# Changing a nanobody against Immunity protein 26

The target was Immunity protein 26: MSNKKLVVNSGDVYFIPLFLYEESSAKSFSRYKFGGVGQEFCFFRIIDDHLGSGILIEIFNCVGGIEADMNEIVSSPRLFKPIYISGEGIFKKRWRKVGETKNYNKETDSNYSSIQFLIGIPGEFRLWCNDMESDIDNLQDIDDVEEHIIWTSMQVEKRVLKALGRL

The starting nanobody, numbered sequentially along its chain, was: EVQLVESGGGVVQPGGSLRLSCAASGFDFDLYFMSWVRQAPGKGPEWVSAIDPTGSNTYYADSVKGRFTISRDNSKNTLYLQMNSLRPEDTALYYCAKDKKPGSLGRYDISSQGTLVTVSS

Structure prediction before any mutation:
Amino acid sequence: MSNKKLVVNSGDVYFIPLFLYEESSAKSFSRYKFGGVGQEFCFFRIIDDHLGSGILIEIFNCVGGIEADMNEIVSSPRLFKPIYISGEGIFKKRWRKVGETKNYNKETDSNYSSIQFLIGIPGEFRLWCNDMESDIDNLQDIDDVEEHIIWTSMQVEKRVLKALGRL
Amino acid sequence: EVQLVESGGGVVQPGGSLRLSCAASGFDFDLYFMSWVRQAPGKGPEWVSAIDPTGSNTYYADSVKGRFTISRDNSKNTLYLQMNSLRPEDTALYYCAKDKKPGSLGRYDISSQGTLVTVSS
């Protein structure tokens, strides 16, 4: 007896197609042929799987084809701060693995202890950082801190395109 | 350009209900937190409710908790506020607001005309 379960590994790198953003997140792409002429991709790395809290990823400011160089990808700066995703984009083959980071360490490779999220509501925000929650001392300092949202594949692709100035 | 158009306001008696709508255009609606903000006569703006980009998490001010329900339909680019058990102190001009950045809450930057809700006997 086996459970069908999405398995992701920290340090694995996936492509994000820049041309599917209007396609529903519910659609399966298992038979889709990627790598056609004119197709462009961005890339993300799995930092950690936080299970029910989502999969933590970083998206690189690197646009290329399906055969993009792994070292070029992971040496690129982040396009924006890390986010959580659902696994549906990976499970539905909309996002596919293109490589992995050898000897991946989330602190040294992804600066894990610097990643922050806001949890809660206005006036009651708490800060998540480095696996701990703490109170917020200065509301002004949180303007650029991501909220803990588990993004769908279509939403992620739209965020990527907007950050690239293409949407 | 970003456009937010509220509707559904009116005059109701205490204990009544209203449903507000906000039609959004000019931006990727499903990437943003959306909020309802109200301004009573002679007072400053008061945040009422927010909903995350997916519609999964909703947030309410204590003054409306249990009486108001925020929702969104991302396929129609529309935000809603169902207001039940209305009280005279809910009388205000109601605005919908888009947060400044995808995935951010608490920084709304768009003014609209709003829709007036009057609760009086």
């Amino acid at each position: 007896m086996s459970n069908k379960k999405l398995v992701v590994n920290s340090g694995d790198v996936y492509f994000i197609p820049l041309f599917l953003y209007e396609e529903s997140s519910a659609k399966s792409f298992s038979r889709y042929k990627f790598g056609g002429v004119g197709q462009e991709f961005c890339f993300f790395r799995i930092i950690d799987d936080h299970l029910g809290s989502g999969i933590l990823i970083e998206i690189f400011n690197c646009v290329g084809g399906i055969e993009a160089d792994m070292n070029e990808i992971v040496s690129s700066p982040r396009l924006f701060k890390p986010i959580y995703i659902s696994g549906e984009g990976i499970f539905k083959k909309r996002w596919r693995k293109v490589g992995e980071t050898k000897n991946y360490n989330k602190e040294t490779d992804s600066n894990y202890s610097s990643i922050q999220f806001l949890i809660g509501i206005p006036g009651e925000f708490r800060l998540w950082c480095n696996d701990m929650e703490s109170d917020i001392d200065n509301l002004q300092d949180i303007d650029d801190v991501e909220e803990h949202i588990i993004w769908t594949s279509m939403q992620v692709e739209k965020r990527v395109l907007k950050a690239l100035g293409r949407l | 350009e970003v456009q937010l158009v509220e509707s559904g306001g009116g005059v109701v008696q205490p204990g009544g209900s209203l449903r507000l709508s906000c039609a959004a255009s000019g931006f990727d609606f499903d990437l943003y937190f959306m909020s309802w903000v109200r301004q009573a006569p002679g007072k400053g703006p008061e945040w009422v409710s927010a909903i995350d980009p997916t519609g999964s998490n909703t947030y309410y001010a204590d003054s409306v908790k249990g009486r108001f329900t925020i929702s969104r339909d991302n396929s129609k680019n529309t935000l809603y506020l169902q207001m039940n058990s209305l009280r005279p102190e809910d009388t205000a001009l109601y605005y919908c607001a888009k947060d400044k950045k995808p995935g951010s809450l608490g920084r709304y930057d768009i003014s609209s005309q709003g829709t007036l809700v009057t609760v009086s006997s």

Every structure and binding outcome here was predicted by computation, and none was measured.

## Design 1: L31Y/L105Y

Two binder leucines became tyrosines. L31, in the CDR1 loop, had rested against the target's helical residues Q155, K158 and R159, and L105, in CDR3, against target P122, F125 and E147. The predicted outcome was a loss of affinity, so the starting sequence remained the running best. The variant could not be placed reliably on the target, and the effects of the two changes could not be separated.

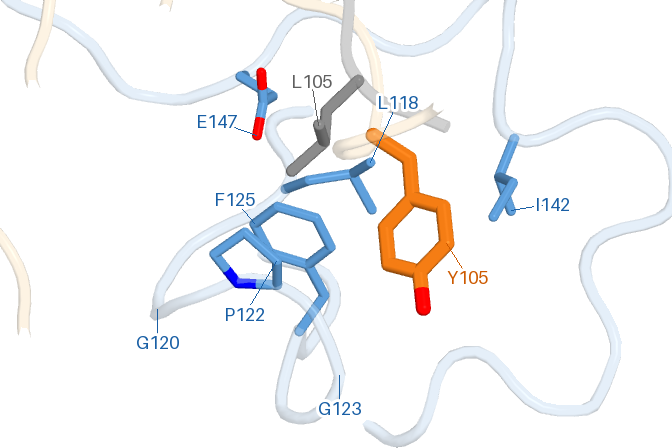
L105Y is shown with the old side chain gray, the new one orange, and target residues including P122, F125 and E147 blue. The close-ups each come from a single predicted structure, whose polar contacts are dashed; a bond that most other predictions lack is treated as absent in the text.

## Design 2: L105F

Binder L105, beside target P122, F125 and E147, became phenylalanine. With L105F introduced, predicted affinity rose, and the change was carried forward. F105 kept those partners and added target I121, although binder framework residue W47 lost contact with P122. A larger nonpolar ring probably suited this hydrophobic target loop.

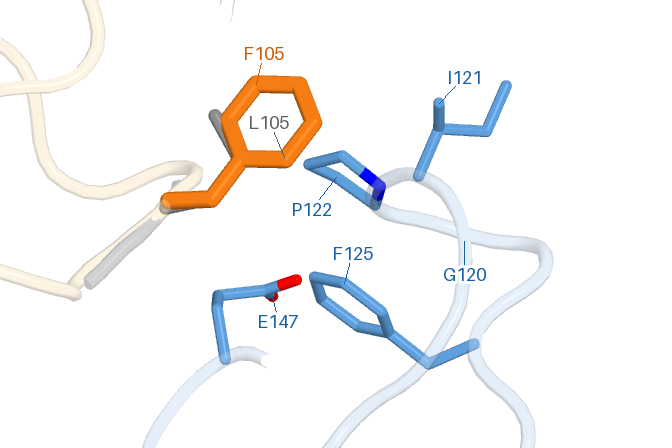
L105F is shown with target G120, I121, P122, F125 and E147.

## Design 3: D28G/Y59L

Binder D28 in CDR1, which had only grazed target K158 and L167, became glycine. Binder Y59, which had lain against target G120 and I121 from the edge of CDR2, became leucine. This sequence was predicted to bind far more loosely and was dropped. No dependable model of the complex emerged. Lost aromatic packing, a more flexible CDR1, or both could have been responsible.

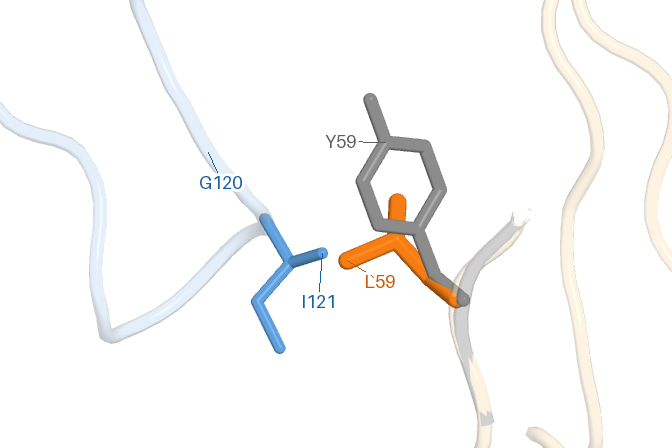
Y59L is laid onto the earlier design's pose beside target G120 and I121.

## Design 4: L31N/G103Q

Amide side chains replaced binder L31, which had touched target Q155, K158 and R159, and binder G103 in CDR3, whose backbone had hydrogen-bonded to that of target E147. With both in place, the binder was expected to bind much worse, and neither was kept. Its position on the target was uncertain. Asparagine may have weakened nonpolar packing, or glutamine may have disturbed the backbone pairing.

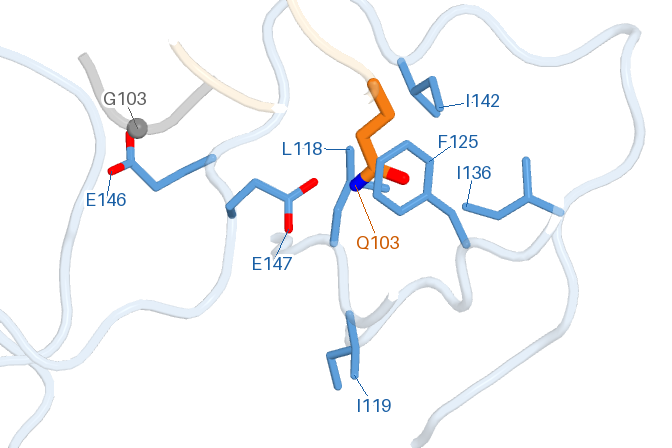
G103Q is laid onto the earlier design's pose near target F125, I142, E146 and E147.

## Design 5: S104F

Binder S104 in CDR3, which had only brushed target E147, became phenylalanine. The computed verdict on binding was favorable, and S104F joined L105F in the running best. F104 lay against target D144 and E146. Even acidic residues offer carbon atoms to pack against, and the ring probably covered loop surface that serine was too short to reach.

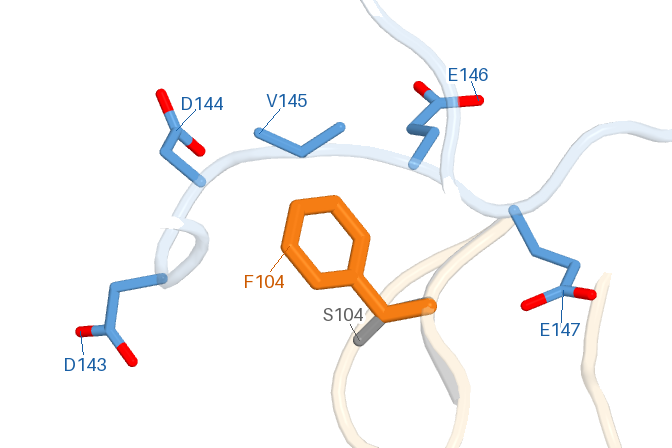
S104F is shown with target D143, D144, V145, E146 and E147.

## Design 6: P53N

Asparagine replaced binder P53 in CDR2, which had nestled against target I149 and W151 and made a backbone hydrogen bond to Q155. Versus the running best, P53N was predicted to bind far worse and was discarded. The model left the new contacts unresolved. Proline likely supplied both a compact nonpolar surface and a restrained loop shape, which asparagine would not reproduce.

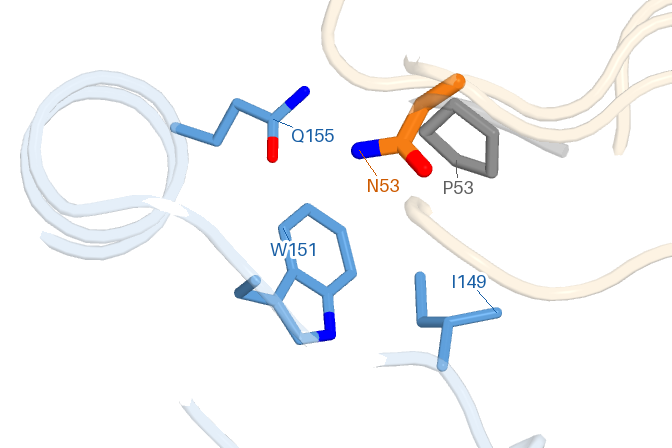
P53N is shown with target I149, W151 and Q155.

## Design 7: L31F

Binder L31, set against target Q155, K158 and R159, became phenylalanine. The prediction was a large loss of affinity, so leucine stayed. No trustworthy binding arrangement was found. Since both residues are hydrophobic, shape probably mattered: a broad, flat ring may have fitted the helix less well than a branched chain.

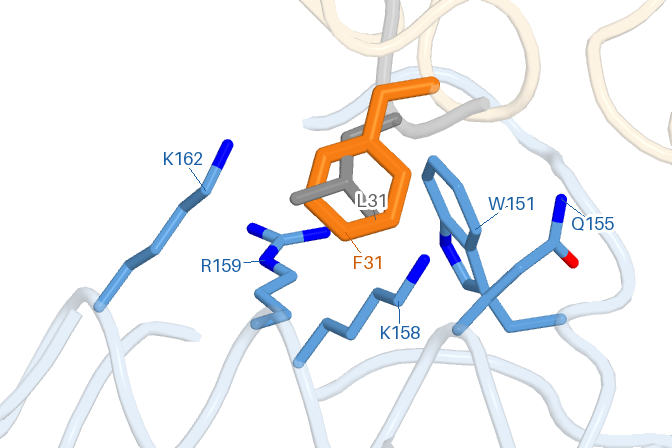
L31F is shown with target W151, Q155, K158, R159 and K162.

## Design 8: L31Y

Tyrosine, this time as the only change, replaced binder L31 beside target Q155, K158 and R159. With L31Y introduced, modelled affinity fell sharply, and the running best stood. The complex could not be modelled with confidence, but ring bulk was again a plausible cause. L31Y may therefore have contributed to the loss in design 1, though the effect of L105Y alone remained unknown.

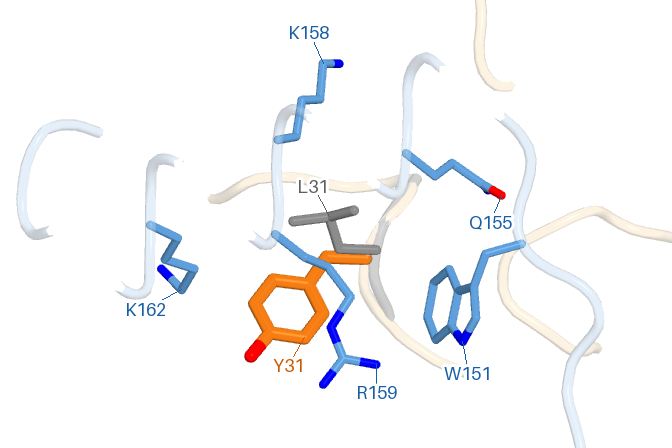
L31Y is laid onto the earlier design's pose near target Q155, K158 and R159.

## Design 9: T54L/F104H

Binder T54 in CDR2, in marginal contact with target I149, I150 and Q155, became leucine. Binder F104, which had leaned on target D144 and E146, became histidine. The sequence containing T54L/F104H was predicted to bind more tightly and became the running best.

L54 met target T152, while H104 both touched and hydrogen-bonded to target D144. Binder W47 lost a contact with target I121, and binder P53 lost its backbone hydrogen bond to Q155. Leucine's longer reach, histidine's ability to donate a hydrogen bond to a carboxylate, or both may have outweighed those losses. Neither change was tested alone.

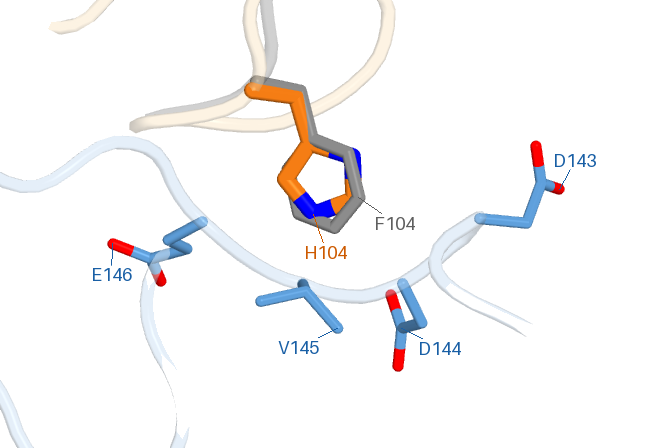
F104H is shown with target D143, D144, V145 and E146.

## Design 10: G103K

Lysine replaced binder G103, the backbone partner of target E147. With G103K in place, much weaker binding was expected, and glycine was retained. No reliable contacts could be assigned. A positive charge might seem suited to this acidic target loop, but the backbone pairing probably depended on glycine's small size or its unusual range of backbone angles.

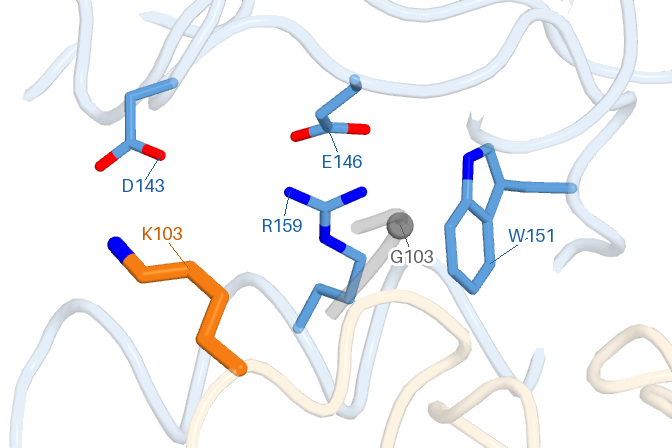
G103K is laid onto the earlier design's pose near target D143, E146, W151 and R159.

## Design 11: D30N/L31T

In the binder's CDR1, D30 became asparagine and L31 became threonine. D30 had lain against target K158, formed a salt bridge with it, and made a backbone hydrogen bond to Q155. L31 had touched both of those residues and R159. The predicted verdict was strongly unfavorable, and the pair was set aside. The binding geometry was left uncertain. Removing the negative charge, shortening the nonpolar side chain, or both could have loosened the hold on the helix.

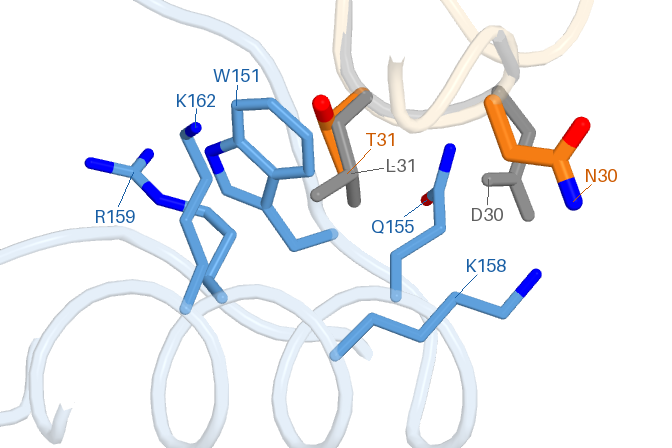
D30N/L31T is laid onto the earlier design's pose near target Q155, K158 and R159.

## Design 12: Y32W

Binder Y32 in CDR1, which had hydrogen-bonded to target K162, became tryptophan. Against the running best, Y32W bound far worse in the prediction and was not kept. The variant had no well-defined placement. Tryptophan is bulkier and has no side-chain oxygen to accept a hydrogen bond from lysine, and either difference may have mattered.

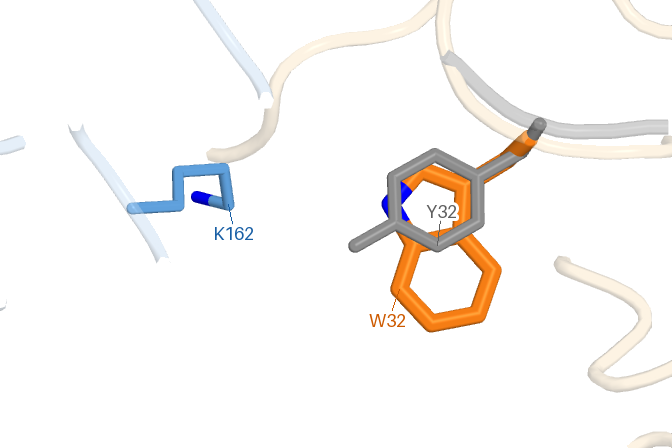
Y32W is shown with target K162.

## Design 13: L31K

Lysine replaced binder L31 where it met target Q155, K158 and R159. The computed outcome was a large loss of affinity, leaving the running best unchanged. The new contacts could not be established. Repulsion from the target's lysine and arginine was plausible, but uncharged replacements had also fared badly, suggesting the loss of leucine's fit as the shared cause.

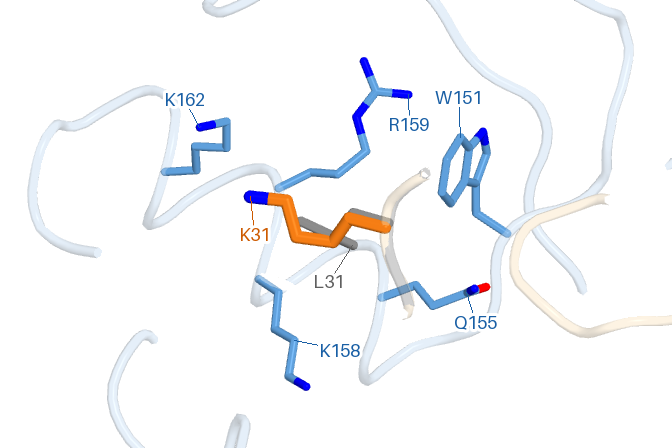
L31K is laid onto the earlier design's pose near target Q155, K158, R159 and K162.

## Design 14: Y32E

Binder Y32, the hydrogen-bond partner of target K162, became glutamate. With this change, predicted affinity fell steeply, so tyrosine stayed. Glutamate could in principle pair with lysine, but no credible complex supported that idea. Together with Y32W, the result suggested that the position needed tyrosine's particular combination of ring, reach and hydroxyl.

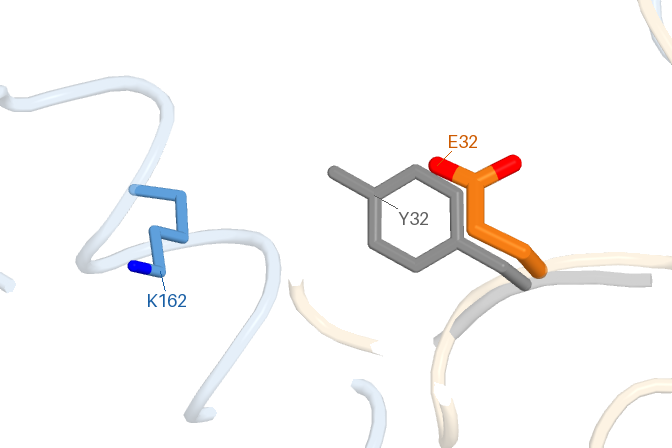
Y32E is shown with target K162.

## Design 15: G103Y

Tyrosine replaced binder G103, whose backbone had paired with that of target E147. The sequence containing G103Y was modelled as binding far more loosely and was dropped. Its orientation on the target was unresolved. Amide, charged and aromatic side chains here had all accompanied large losses, consistent with a need for glycine's size or flexibility.

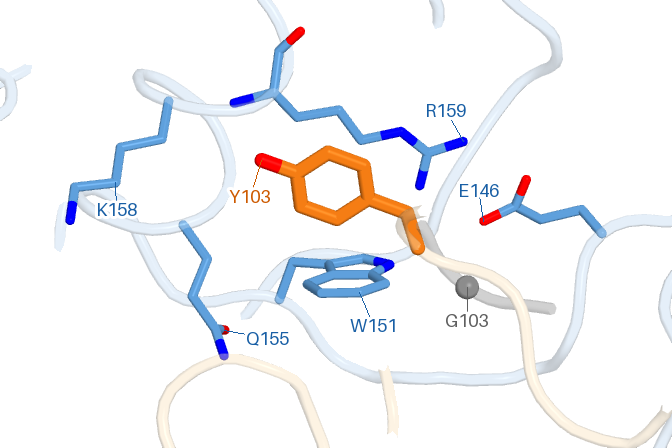
G103Y is shown with target E146, W151, Q155, K158 and R159.

## Design 16: L31Q

Binder L31, resting on target Q155, K158 and R159, became glutamine. With L31Q in place, the binder was expected to bind much worse, and leucine was retained. The model gave no dependable contacts. Leucine probably fitted against the carbon stems of these long target side chains in a way that neither polar nor aromatic replacements matched.

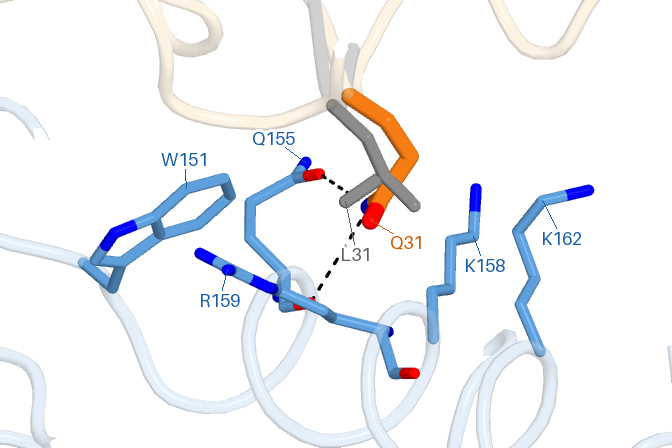
L31Q is shown with target W151, Q155, K158, R159 and K162.

## What the target wanted from a binder

Design 9 was the overall best, carrying T54L/S104H/L105F relative to the start. It was predicted to bind far better than the starting nanobody, through a confidently modelled interface.

Its sequence was: EVQLVESGGGVVQPGGSLRLSCAASGFDFDLYFMSWVRQAPGKGPEWVSAIDPLGSNTYYADSVKGRFTISRDNSKNTLYLQMNSLRPEDTALYYCAKDKKPGHFGRYDISSQGTLVTVSS

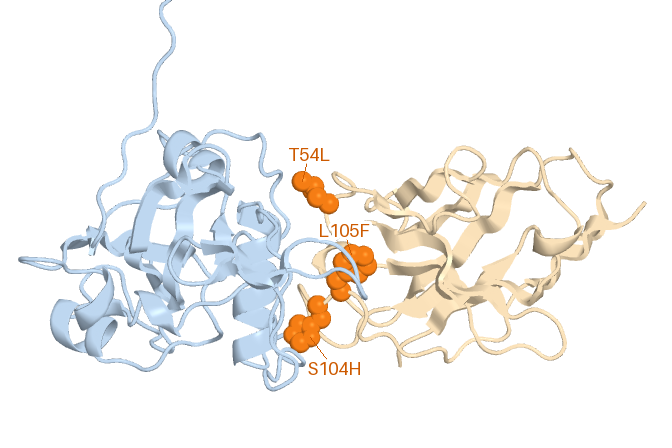
The whole final complex is shown with the target pale blue, the binder pale orange, and side chains that differ from the start as orange spheres.

At the target helix, the predictions favored keeping the binder's acidic D30 opposite K158, branched L31 against Q155, K158 and R159, and the hydrogen bond from Y32 to K162. Binder P102 added contact with target R159 and K162.

Along the target's acidic loop, they favored binder K101 and H104 as polar partners for D144, and G103 for backbone pairing with E147. Elsewhere they favored aromatic or nonpolar binder residues: F105 against target I121, P122, F125 and E147, Y59 against I121, F33 against E147 and I149, P53 against I149 and W151, and L54 against T152. Support for D30, L54, Y59 and H104 came from paired changes, while F33, K101 and P102 were never varied.

The predictions argued most clearly against replacing binder L31, Y32, P53 or G103, even with a larger ring or an apparently complementary charge. The room for predicted improvement lay at binder positions 104 and 105, and possibly 54, where larger side chains reached additional target surface.